Reading a nanobody interface on a GIN domain-containing protein, one mutant at a time

Target, a GIN domain-containing protein from Hyphomicrobiales: MNIKGSGNSSATGIADAVNLSISGSGEARFEGLTAQSATVKIRGSGDAKVTAKVDADVSISGSGNVELSGHPAMRRAEIKGNGRIVQVP

Starting design, a nanobody: QVQLVETGGGLVQPGGSLKLSCAASGSDISILFSGWYRQAPGKQRELVATMYSDGSTYSEDSVKGRFTISRDNAKNTVYLQMNSLKPEDTAVYYCNALIRSRGTELYWGQGTQVTVSS

Modelled complex:
């Protein structure tokens, strides 16, 4: 899923993998989509809420935020700027 | 430059205990979250326990009640207290941590071997 500008997207269900890229200030509300693996890339000030049961890879350039649910194994994570990665207990 | 170093592994008998340490080196750093992982021969690396930035913790069911993750903020060190060890706990144990320095990045240690055998 690629989100550019200020577009918003949401999803629910079950998936093997979620690949999410946000450029700009868009929002992805995918916490209701239970995935095994998640890859999340944000460039800008966009936000993502994602559930991953197995592993996650997160990269933020800018001030965007990622909220992770599901207690995934964190394989890679990087923040360039003032963004945040928050893991929900 | 930032590095994570695990220590404290070794050979122990079933029922024994070990305390692993994961020390973050570098100046002006802070640990945002951290976790312990293990990889047994022929298996994938799996999460064991996580410490979140607010100090709360999560442990996998297979180790809940036996393993405890903790940290010493003054030493930038994360610990895994392992009690009631079983042969099934034999693995290389790795720590990782999201560390803020000039940037913010996830670092991995090199691993420490834990062997539980009679």
């Amino acid at each position: 899923m690629n989100i550019k500008g200020s577009g918003n997207s949401s999803a629910t269900g079950i998936a093997d993998a979620v690949n999410l890229s946000i450029s700009g200030s868009g929002e992805a509300r995918f916490e209701g989509l239970t995935a095994q693996s998640a890859t999340v890339k944000i460039r800008g000030s966009g936000d993502a809420k994602v559930t991953a049961k197995v592993d996650a890879d997160v990269s933020i350039s800018g001030s965007g935020n990622v909220e992770l649910s599901g207690h995934p194994a964190m394989r890679r994570a990087e923040i360039k700027g003032n963004g945040r990665i928050v893991q929900v207990p | 430059q930032v590095q994570l170093v695990e220590t404290g592994g070794g050979l122990v008998q079933p029922g024994g205990s070990l305390k692993l340490s994961c020390a973050a080196s570098g100046s002006d750093i802070s640990i945002l979250f951290s976790g312990w992982y293990r990889q047994a021969p022929g298996k994938q690396r799996e999460l064991v326990a996580t410490m979140y930035s607010d100090g709360s913790t999560y442990s996998e069911d297979s180790v809940k009640g036996r393993f405890t993750i903790s940290r010493d903020n003054a030493k930038n060190t994360v610990y895994l207290q392992m009690n009631s060890l079983k042969p099934e706990d034999t693995a290389v144990y790795y720590c990782n941590a999201l560390i803020r320095s000039r940037g913010t990045e996830l670092y991995w240690g090199q691993g420490t071997q834990v062997t539980v055998s009679s």

Residues are numbered sequentially along each chain as shown, not by an antibody scheme. The structures and the binding effects described here are all computed from models; none is measured, and whether any of these designs really binds is unknown.

The site on the target combines a loop, His71 to Arg75, with two strands, Arg76 to Lys80 and Ile85 to Gln87, and the neighboring Val88 and Pro89. It offers greasy patches (Met74, Ala77, Ile79), charged side chains (Arg75, Arg76, Glu78, Lys80) and exposed backbone.

In the starting model, the binder's CDR1 places Phe33 against Met74. Its CDR2 sets Tyr52 and Tyr58 near His71. Its CDR3 runs along the 76 to 80 strand, where Thr104 and Leu106 form backbone-to-backbone hydrogen bonds with Ile79 and Ala77. Framework residues Tyr37 and Trp108 use their side chains to hydrogen-bond to the backbone of Met74 and Arg75. Each mutant below is compared with the working design, meaning the best one so far.

1. What happens when both CDR2 tyrosines are replaced, in the mutant Y52S/Y58D? Tyr52 hydrogen-bonds to target His71 and lies against Gln87 and Pro89, while Tyr58 rests on His71.
Prediction: the effect is strongly negative, and the working design is unchanged. The model finds no reliable placement for either new residue. A likely reason is the loss of two aromatic surfaces at once, though the pair cannot be separated.

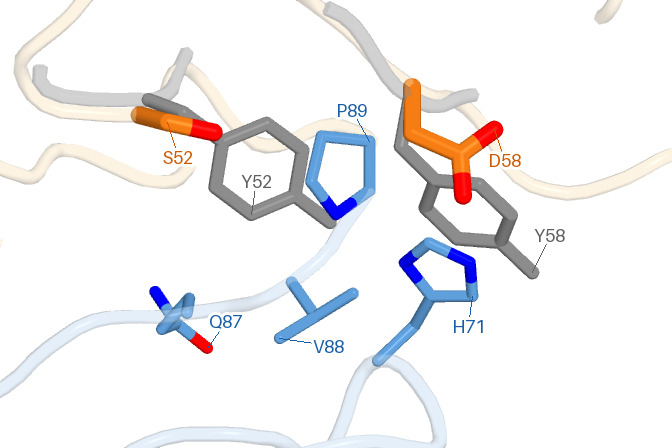
Close-up of Y52S/Y58D laid onto the earlier pose, with target residues His71, Gln87, Val88 and Pro89; the old side chains are gray, the new ones orange and the target's residues blue. Throughout, dashed lines are the polar contacts of just the one model drawn; the discussion ignores those that don't recur across predictions.

2. Can a greasy, non-aromatic residue stand in for Tyr58 while Asn96 also changes? The mutant is Y58L/N96V. Tyr58 covers His71, and the side chain of Asn96, in CDR3, hydrogen-bonds to the backbone of Met74.
Prediction: affinity falls sharply, so neither mutation is kept. The contacts of the new residues cannot be read with confidence. Valine's side chain cannot form a hydrogen bond, which may contribute, but the share of each mutation is unknown.

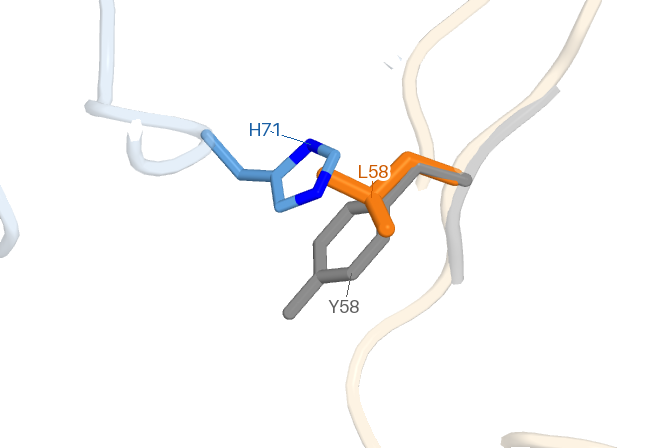
Close-up of Y58L laid onto the earlier pose, with target residue His71.

3. How does the site receive one positive and one negative charge, in Y52R/T104D? Tyr52 has the His71, Gln87 and Pro89 contacts already described. Thr104, in CDR3, touches Ile79 and pairs with it backbone to backbone.
Prediction: the mutant underperforms in silico by a wide margin, and the working design stands. Neither new side chain settles into a trustworthy position. Placing a charge beside greasy Ile79 is a plausible cost, but the two mutations were made together.

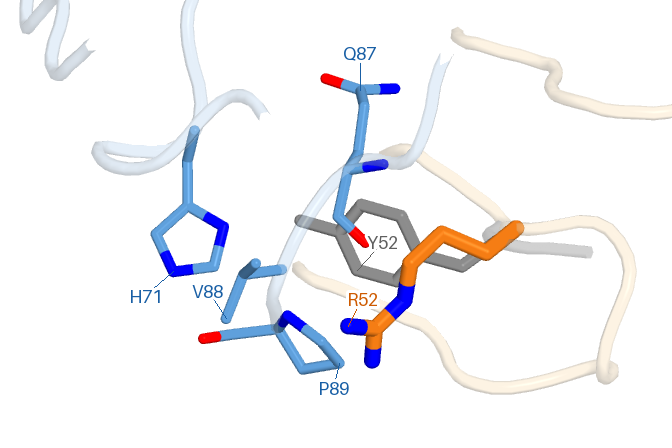
Close-up of Y52R laid onto the earlier pose, with target residues His71, Gln87, Val88 and Pro89.

4. Is a flexible, greasy side chain as good as an aromatic ring in CDR1? The mutation is F33M, at a position where Phe33 lies against target Met74.
Prediction: affinity is lower, clearly though not drastically, and Phe33 stays. Met33 still reaches Met74 and adds Gln87, so a count of neighbors does not explain the loss. The missing aromatic ring may be what matters.

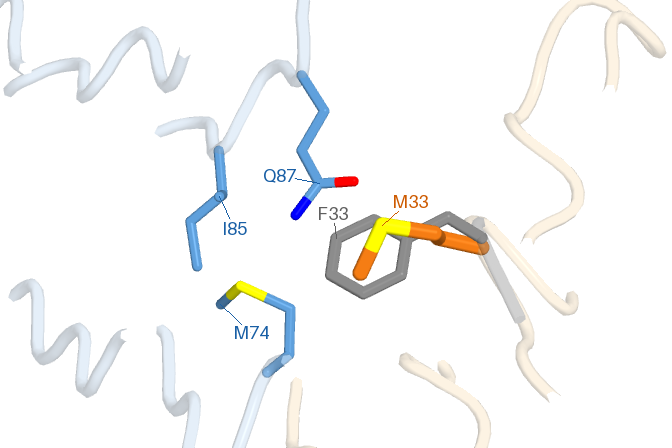
Close-up of F33M, with target residues Met74, Ile85 and Gln87.

5. Would a smaller aromatic ring at position 58 work alongside an acid at position 56? In S56D/Y58H, Ser56 starts out just grazing Pro89 at the edge of CDR2, and Tyr58 covers His71.
Prediction: the effect is negative and large, so the mutant is dropped. Yet His58 still rests on His71, and Asp56 still only skims Pro89. The contacts listed do not explain the size of the fall, nor which mutation causes it.

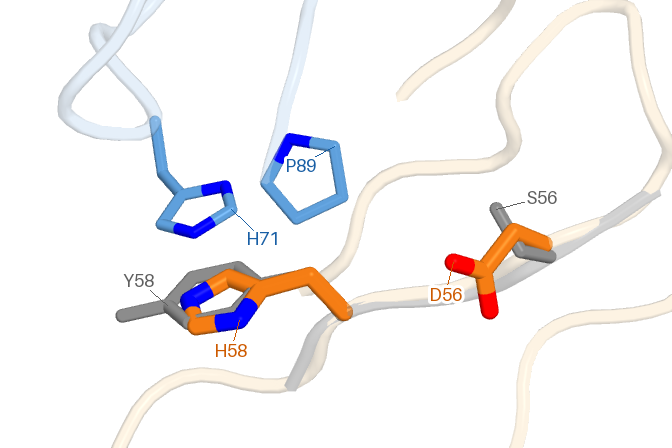
Close-up of S56D/Y58H, with target residues His71 and Pro89.

6. What does position 56 do when it changes alone? The mutation is S56N, a somewhat larger polar residue replacing the serine that grazes Pro89.
Prediction: affinity is essentially level with the working design, which keeps Ser56. Asn56 makes no lasting contact with the target. With so little contact there to begin with, a polar swap probably has little to gain or lose.

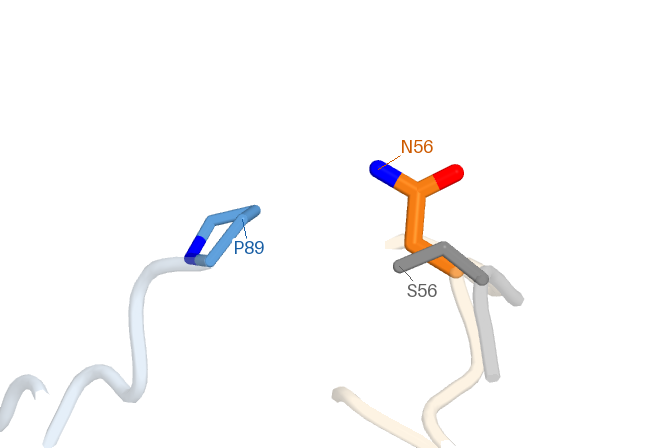
Close-up of S56N, with target residue Pro89.

7. Can two greasy residues trade shapes, with a ring leaving CDR1 and another entering CDR3? The mutant is F33L/L106F. Phe33 touches Met74; Leu106 nestles among Met74, Arg75, Arg76 and Ala77, and its backbone bonds to that of Ala77.
Prediction: affinity drops a long way, and both original residues remain. The model gives no dependable pose for either replacement. Both mutations keep the greasy character, so shape or size is the likelier problem, without showing at which position.

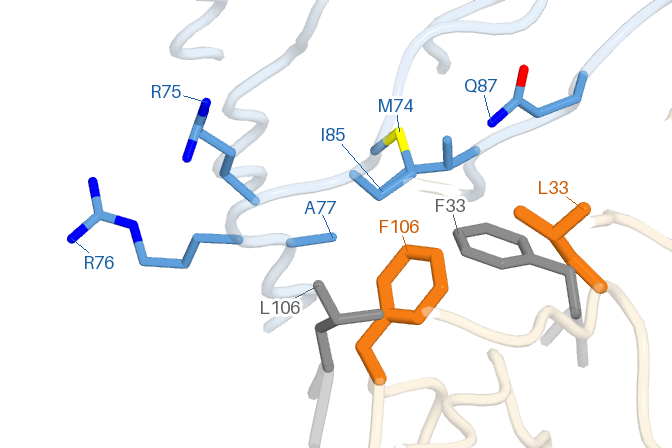
Close-up of F33L/L106F, with target residues Met74, Arg75, Arg76, Ala77, Ile85 and Gln87.

8. Does a small greasy residue at position 52 fare differently from a small polar one? Y52A/Y58D again replaces both tyrosines around His71, removing the Tyr52 contacts with Gln87 and Pro89 as well.
Prediction: the mutant falls far behind the working design, which carries on unaltered. Neither Ala52 nor Asp58 is placed with any certainty. As with the serine version, losing both rings is a reasonable explanation, but Asp58 is present in both mutants.

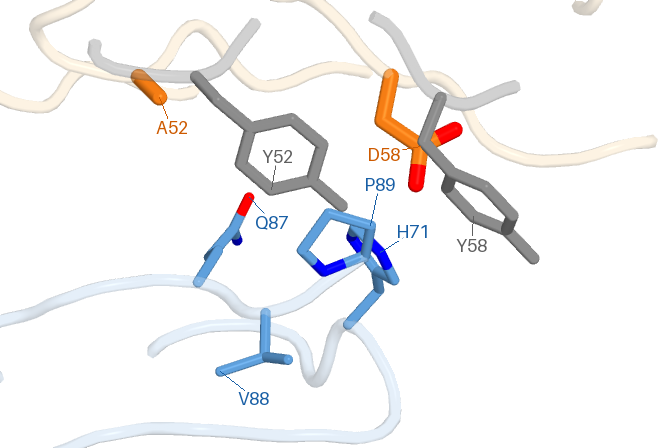
Close-up of Y52A/Y58D, with target residues His71, Gln87, Val88 and Pro89.

9. What if position 58 receives a branched greasy residue and position 96 loses its side chain? In Y58I/N96G, the starting contacts are Tyr58 on His71 and the Asn96 side-chain hydrogen bond to the backbone of Met74.
Prediction: the effect is heavily negative, and neither mutation is carried forward. The predicted pose is too uncertain to interpret. Glycine has no side chain with which to replace the asparagine's bond, a likely cost that remains entangled with the loss of Tyr58.

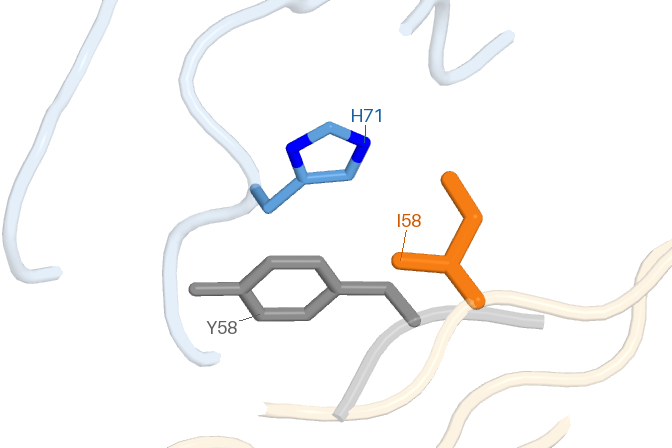
Close-up of Y58I, with target residue His71.

10. How does the tip of CDR3 respond to G103P/E105Y? Gly103 only brushes Ile79, while Glu105 sits close to target Glu78, which has the same negative charge.
Prediction: the mutant outperforms the working design in silico and replaces it, with both mutations carried forward. Tyr105 now lies against Glu78, Pro103 skims Glu78, Ile79 and Lys80, and the framework's Leu47 gains contact with Ala73. Removing the like-charge clash probably helps, though proline's share is not isolated.

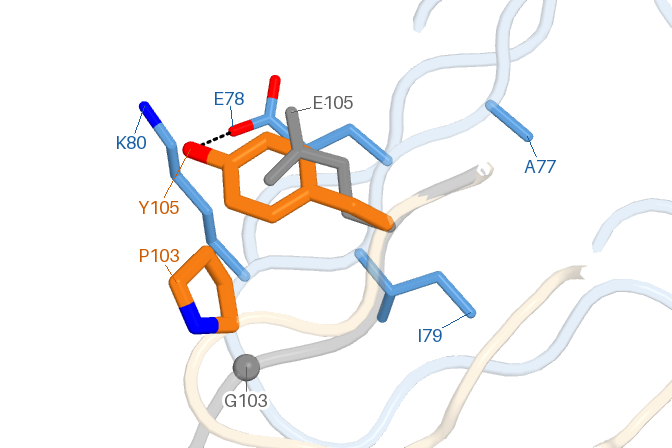
Close-up of G103P/E105Y, with target residues Ala77, Glu78, Ile79 and Lys80.

11. Will polar replacements be accepted at two contact positions, in Y58E/L106H? Tyr58 covers His71. Leu106 sits among Met74, Arg75, Arg76 and Ala77 and pairs with Ala77 through its backbone.
Prediction: affinity is far lower, and the working design keeps Tyr58 and Leu106. No trustworthy contacts emerge for the new residues. Polar His106 is probably a poorer match for Met74 and Ala77 than leucine, but Glu58 could equally be to blame.

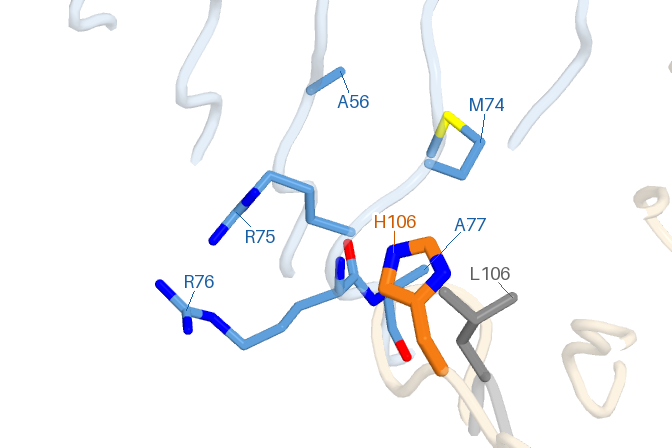
Close-up of L106H laid onto the earlier pose, with target residues Ala56, Met74, Arg75, Arg76 and Ala77.

12. Is there a benefit in a large aromatic residue at position 104? The mutation is T104Y; Thr104 touches Ile79 and shares a backbone-to-backbone hydrogen bond with it.
Prediction: this single mutation brings a large fall in affinity, so Thr104 is retained. Tyr104 keeps both the bond and the contact with Ile79, so the contacts themselves give no explanation. The much greater bulk may be hard to accommodate.

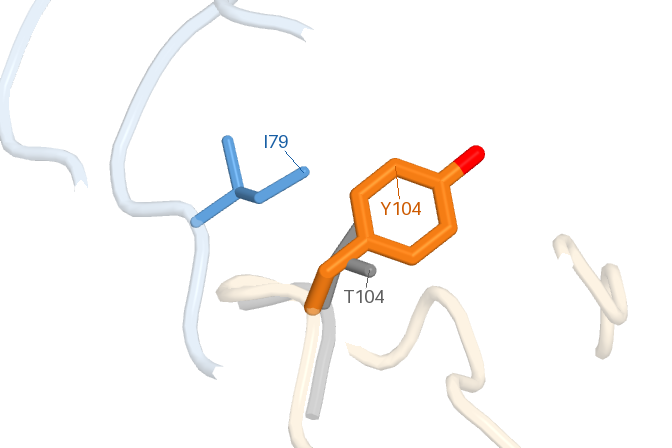
Close-up of T104Y, with target residue Ile79.

13. How much does the hydroxyl of Tyr52 matter? Y52F removes it and keeps the ring. In the working design, Tyr52 hydrogen-bonds to His71 and lies against His71 and Gln87.
Prediction: affinity rises, and Phe52 joins the working design. The ring now touches His71, Gln87, Val88 and Pro89. Nearby, Phe33 gains Gln87, while Ser53 meets Val86 and bonds backbone to backbone with Gln87; Leu47 loses Ala73. The wider greasy contact appears to outweigh the lost hydrogen bond.

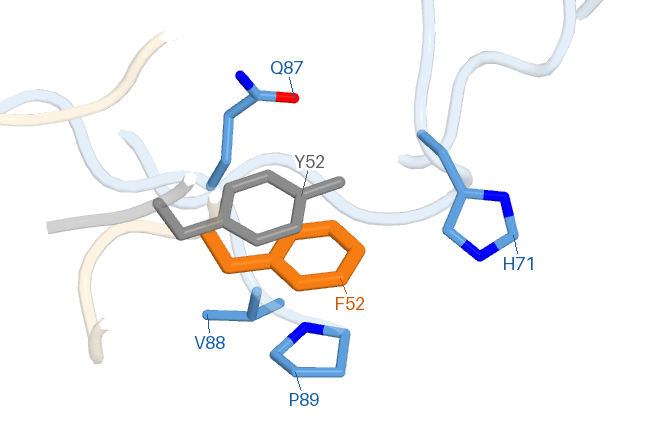
Close-up of Y52F, with target residues His71, Gln87, Val88 and Pro89.

14. What if the opposite change is made in CDR1, adding a hydroxyl with F33Y? Phe33 now lies against Met74, Ile85 and Gln87.
Prediction: the effect is negative and large, and Phe33 stays. Tyr33 gains a side-chain hydrogen bond to the backbone of Met74 but no longer touches Ile85 or Gln87. Phe52 also loses Val88 and Pro89, and Ser53 loses Val86. The new bond seemingly does not repay that lost contact.

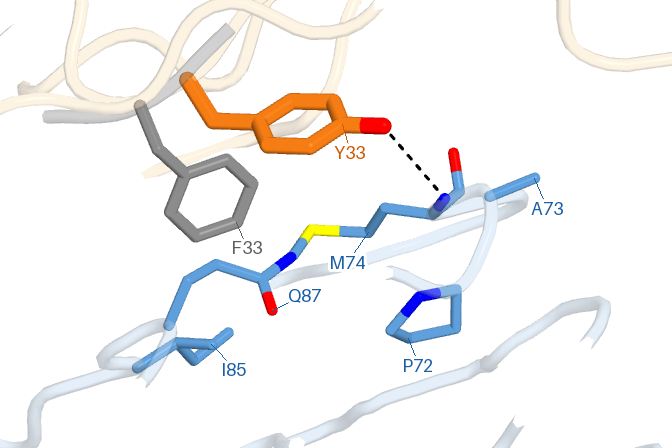
Close-up of F33Y, with target residues Pro72, Ala73, Met74, Ile85 and Gln87.

15. Would a long, greasy residue suit position 104, facing Ile79? The mutation is T104M, with Thr104 still holding its contact and backbone bond there.
Prediction: the mutant underperforms in silico, by a plain margin, and is set aside. Met104 preserves both interactions with Ile79, and Leu47 regains Ala73. However, Phe33 loses Gln87, and Ser53 loses Val86 and its Gln87 backbone bond. Extra size at 104 is again a plausible cause.

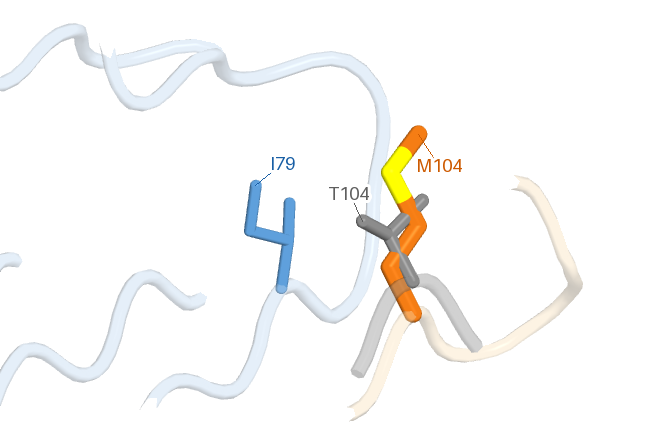
Close-up of T104M, with target residue Ile79.

16. Can the edge of CDR2 be turned into a real contact? S56Y puts a large ring where Ser56 merely grazes Pro89.
Prediction: affinity falls steeply, and Ser56 is kept. Tyr56 does lie against Pro89, but neighboring Ser53 loses its contact with Val86 and its hydrogen bonds to the backbone of Gln87. The bulky ring probably disturbs more than it adds.

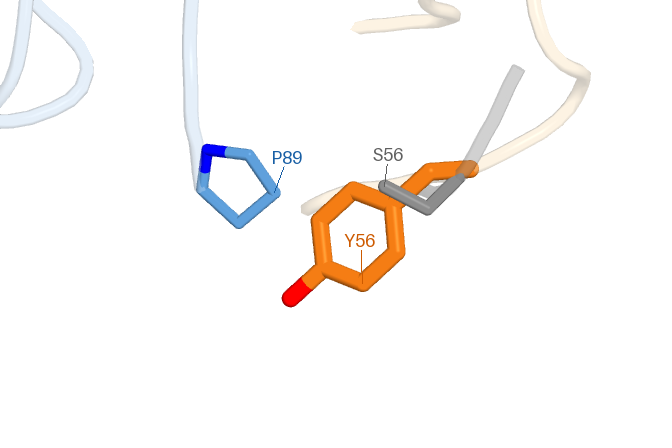
Close-up of S56Y, with target residue Pro89.

17. What does a still larger aromatic residue do in CDR1, paired with a change in CDR3? In F33W/S101G, Phe33 touches Met74, Ile85 and Gln87, whereas Ser101 has no lasting contact with the target.
Prediction: affinity is higher, and both mutations enter the working design. Trp33 covers Met74, Ala77 and Gln87, and its side chain hydrogen-bonds to the backbone of Ile85. Gly101 still makes no lasting contact. The larger ring is the likelier contributor, but S101G is not tested alone.

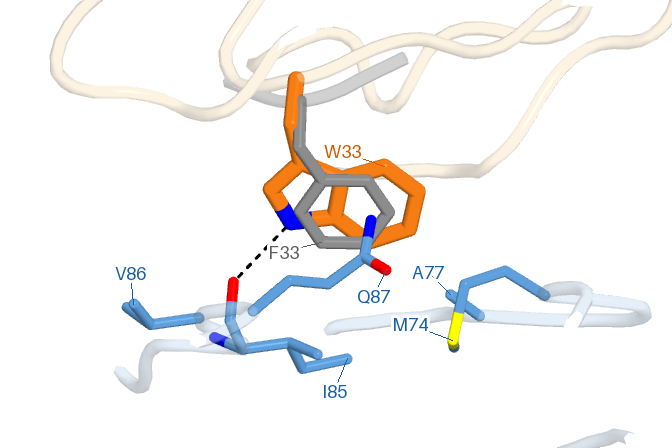
Close-up of F33W, with target residues Met74, Ala77, Ile85, Val86 and Gln87.

18. Does the improved CDR1 leave room for a ring at position 106, with a greasier residue at position 50? The mutant is T50I/L106F. Thr50, in CDR2, just brushes Gln87; Leu106 contacts Met74, Arg76 and Ala77 and keeps its backbone bond to Ala77.
Prediction: the effect is strongly negative, and neither mutation is adopted. Both new residues lack a dependable pose. Phenylalanine may again fit poorly where leucine sits, although Ile50 could also contribute.

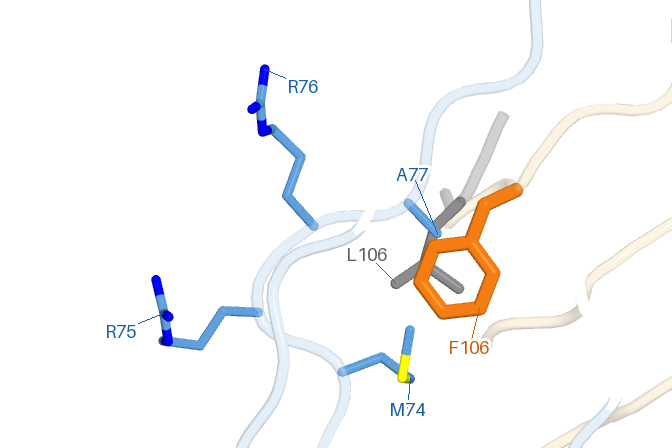
Close-up of L106F, with target residues Met74, Arg75, Arg76 and Ala77.

The best design overall is therefore the one carrying F33W, Y52F, S101G, G103P and E105Y. Its predicted affinity is far higher than that of the starting design, and its modelled interface is confident.

Final design: QVQLVETGGGLVQPGGSLKLSCAASGSDISILWSGWYRQAPGKQRELVATMFSDGSTYSEDSVKGRFTISRDNAKNTVYLQMNSLKPEDTAVYYCNALIRGRPTYLYWGQGTQVTVSS

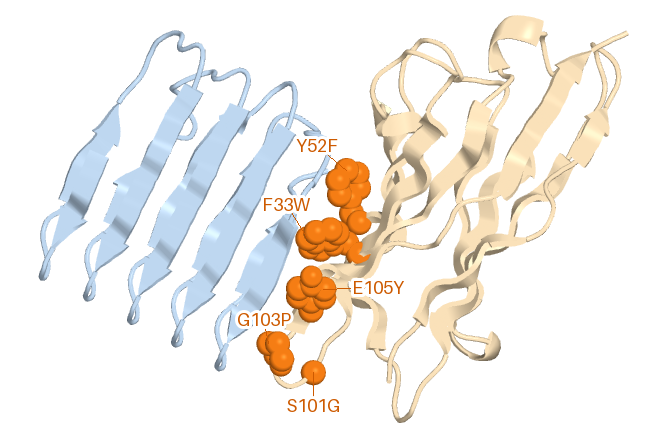
The whole final complex, with the target in pale blue, the binder in pale orange and the side chains that differ from the start as orange spheres.

What this target wants from a binder

The predictions favor broad aromatic contact from CDR1 and CDR2. Position 33 wants a large ring: tryptophan, introduced with S101G, accompanies a gain, while methionine and tyrosine alone both lose. Position 52 favors phenylalanine, whose ring spans His71 to Pro89 without needing a hydroxyl. Tyrosine is the safe choice at 58, since every mutant that replaces it falls far behind, though always with a second mutation present. At 56, a small polar residue suffices and a bulky ring is best avoided.

In CDR3, the predictions favor keeping Thr104, because larger residues lose even when its contacts with Ile79 survive. Leucine at 106 and asparagine at 96 also look worth keeping, the first for its greasy contacts and the second for its side-chain bond to the backbone of Met74; their replacements were tested only in pairs. Near Glu78, tyrosine at 105 with proline at 103 is preferred to a glutamate that repeats the target's charge. Tyr37, Leu98 and Trp108 also contact the target in the final model, but no mutant tests them, so keeping them is simply the cautious choice.

The broader lesson is to check the neighbors as well as the mutated residue. A new contact or hydrogen bond can come with losses elsewhere, and a preserved contact does not guarantee preserved predicted affinity.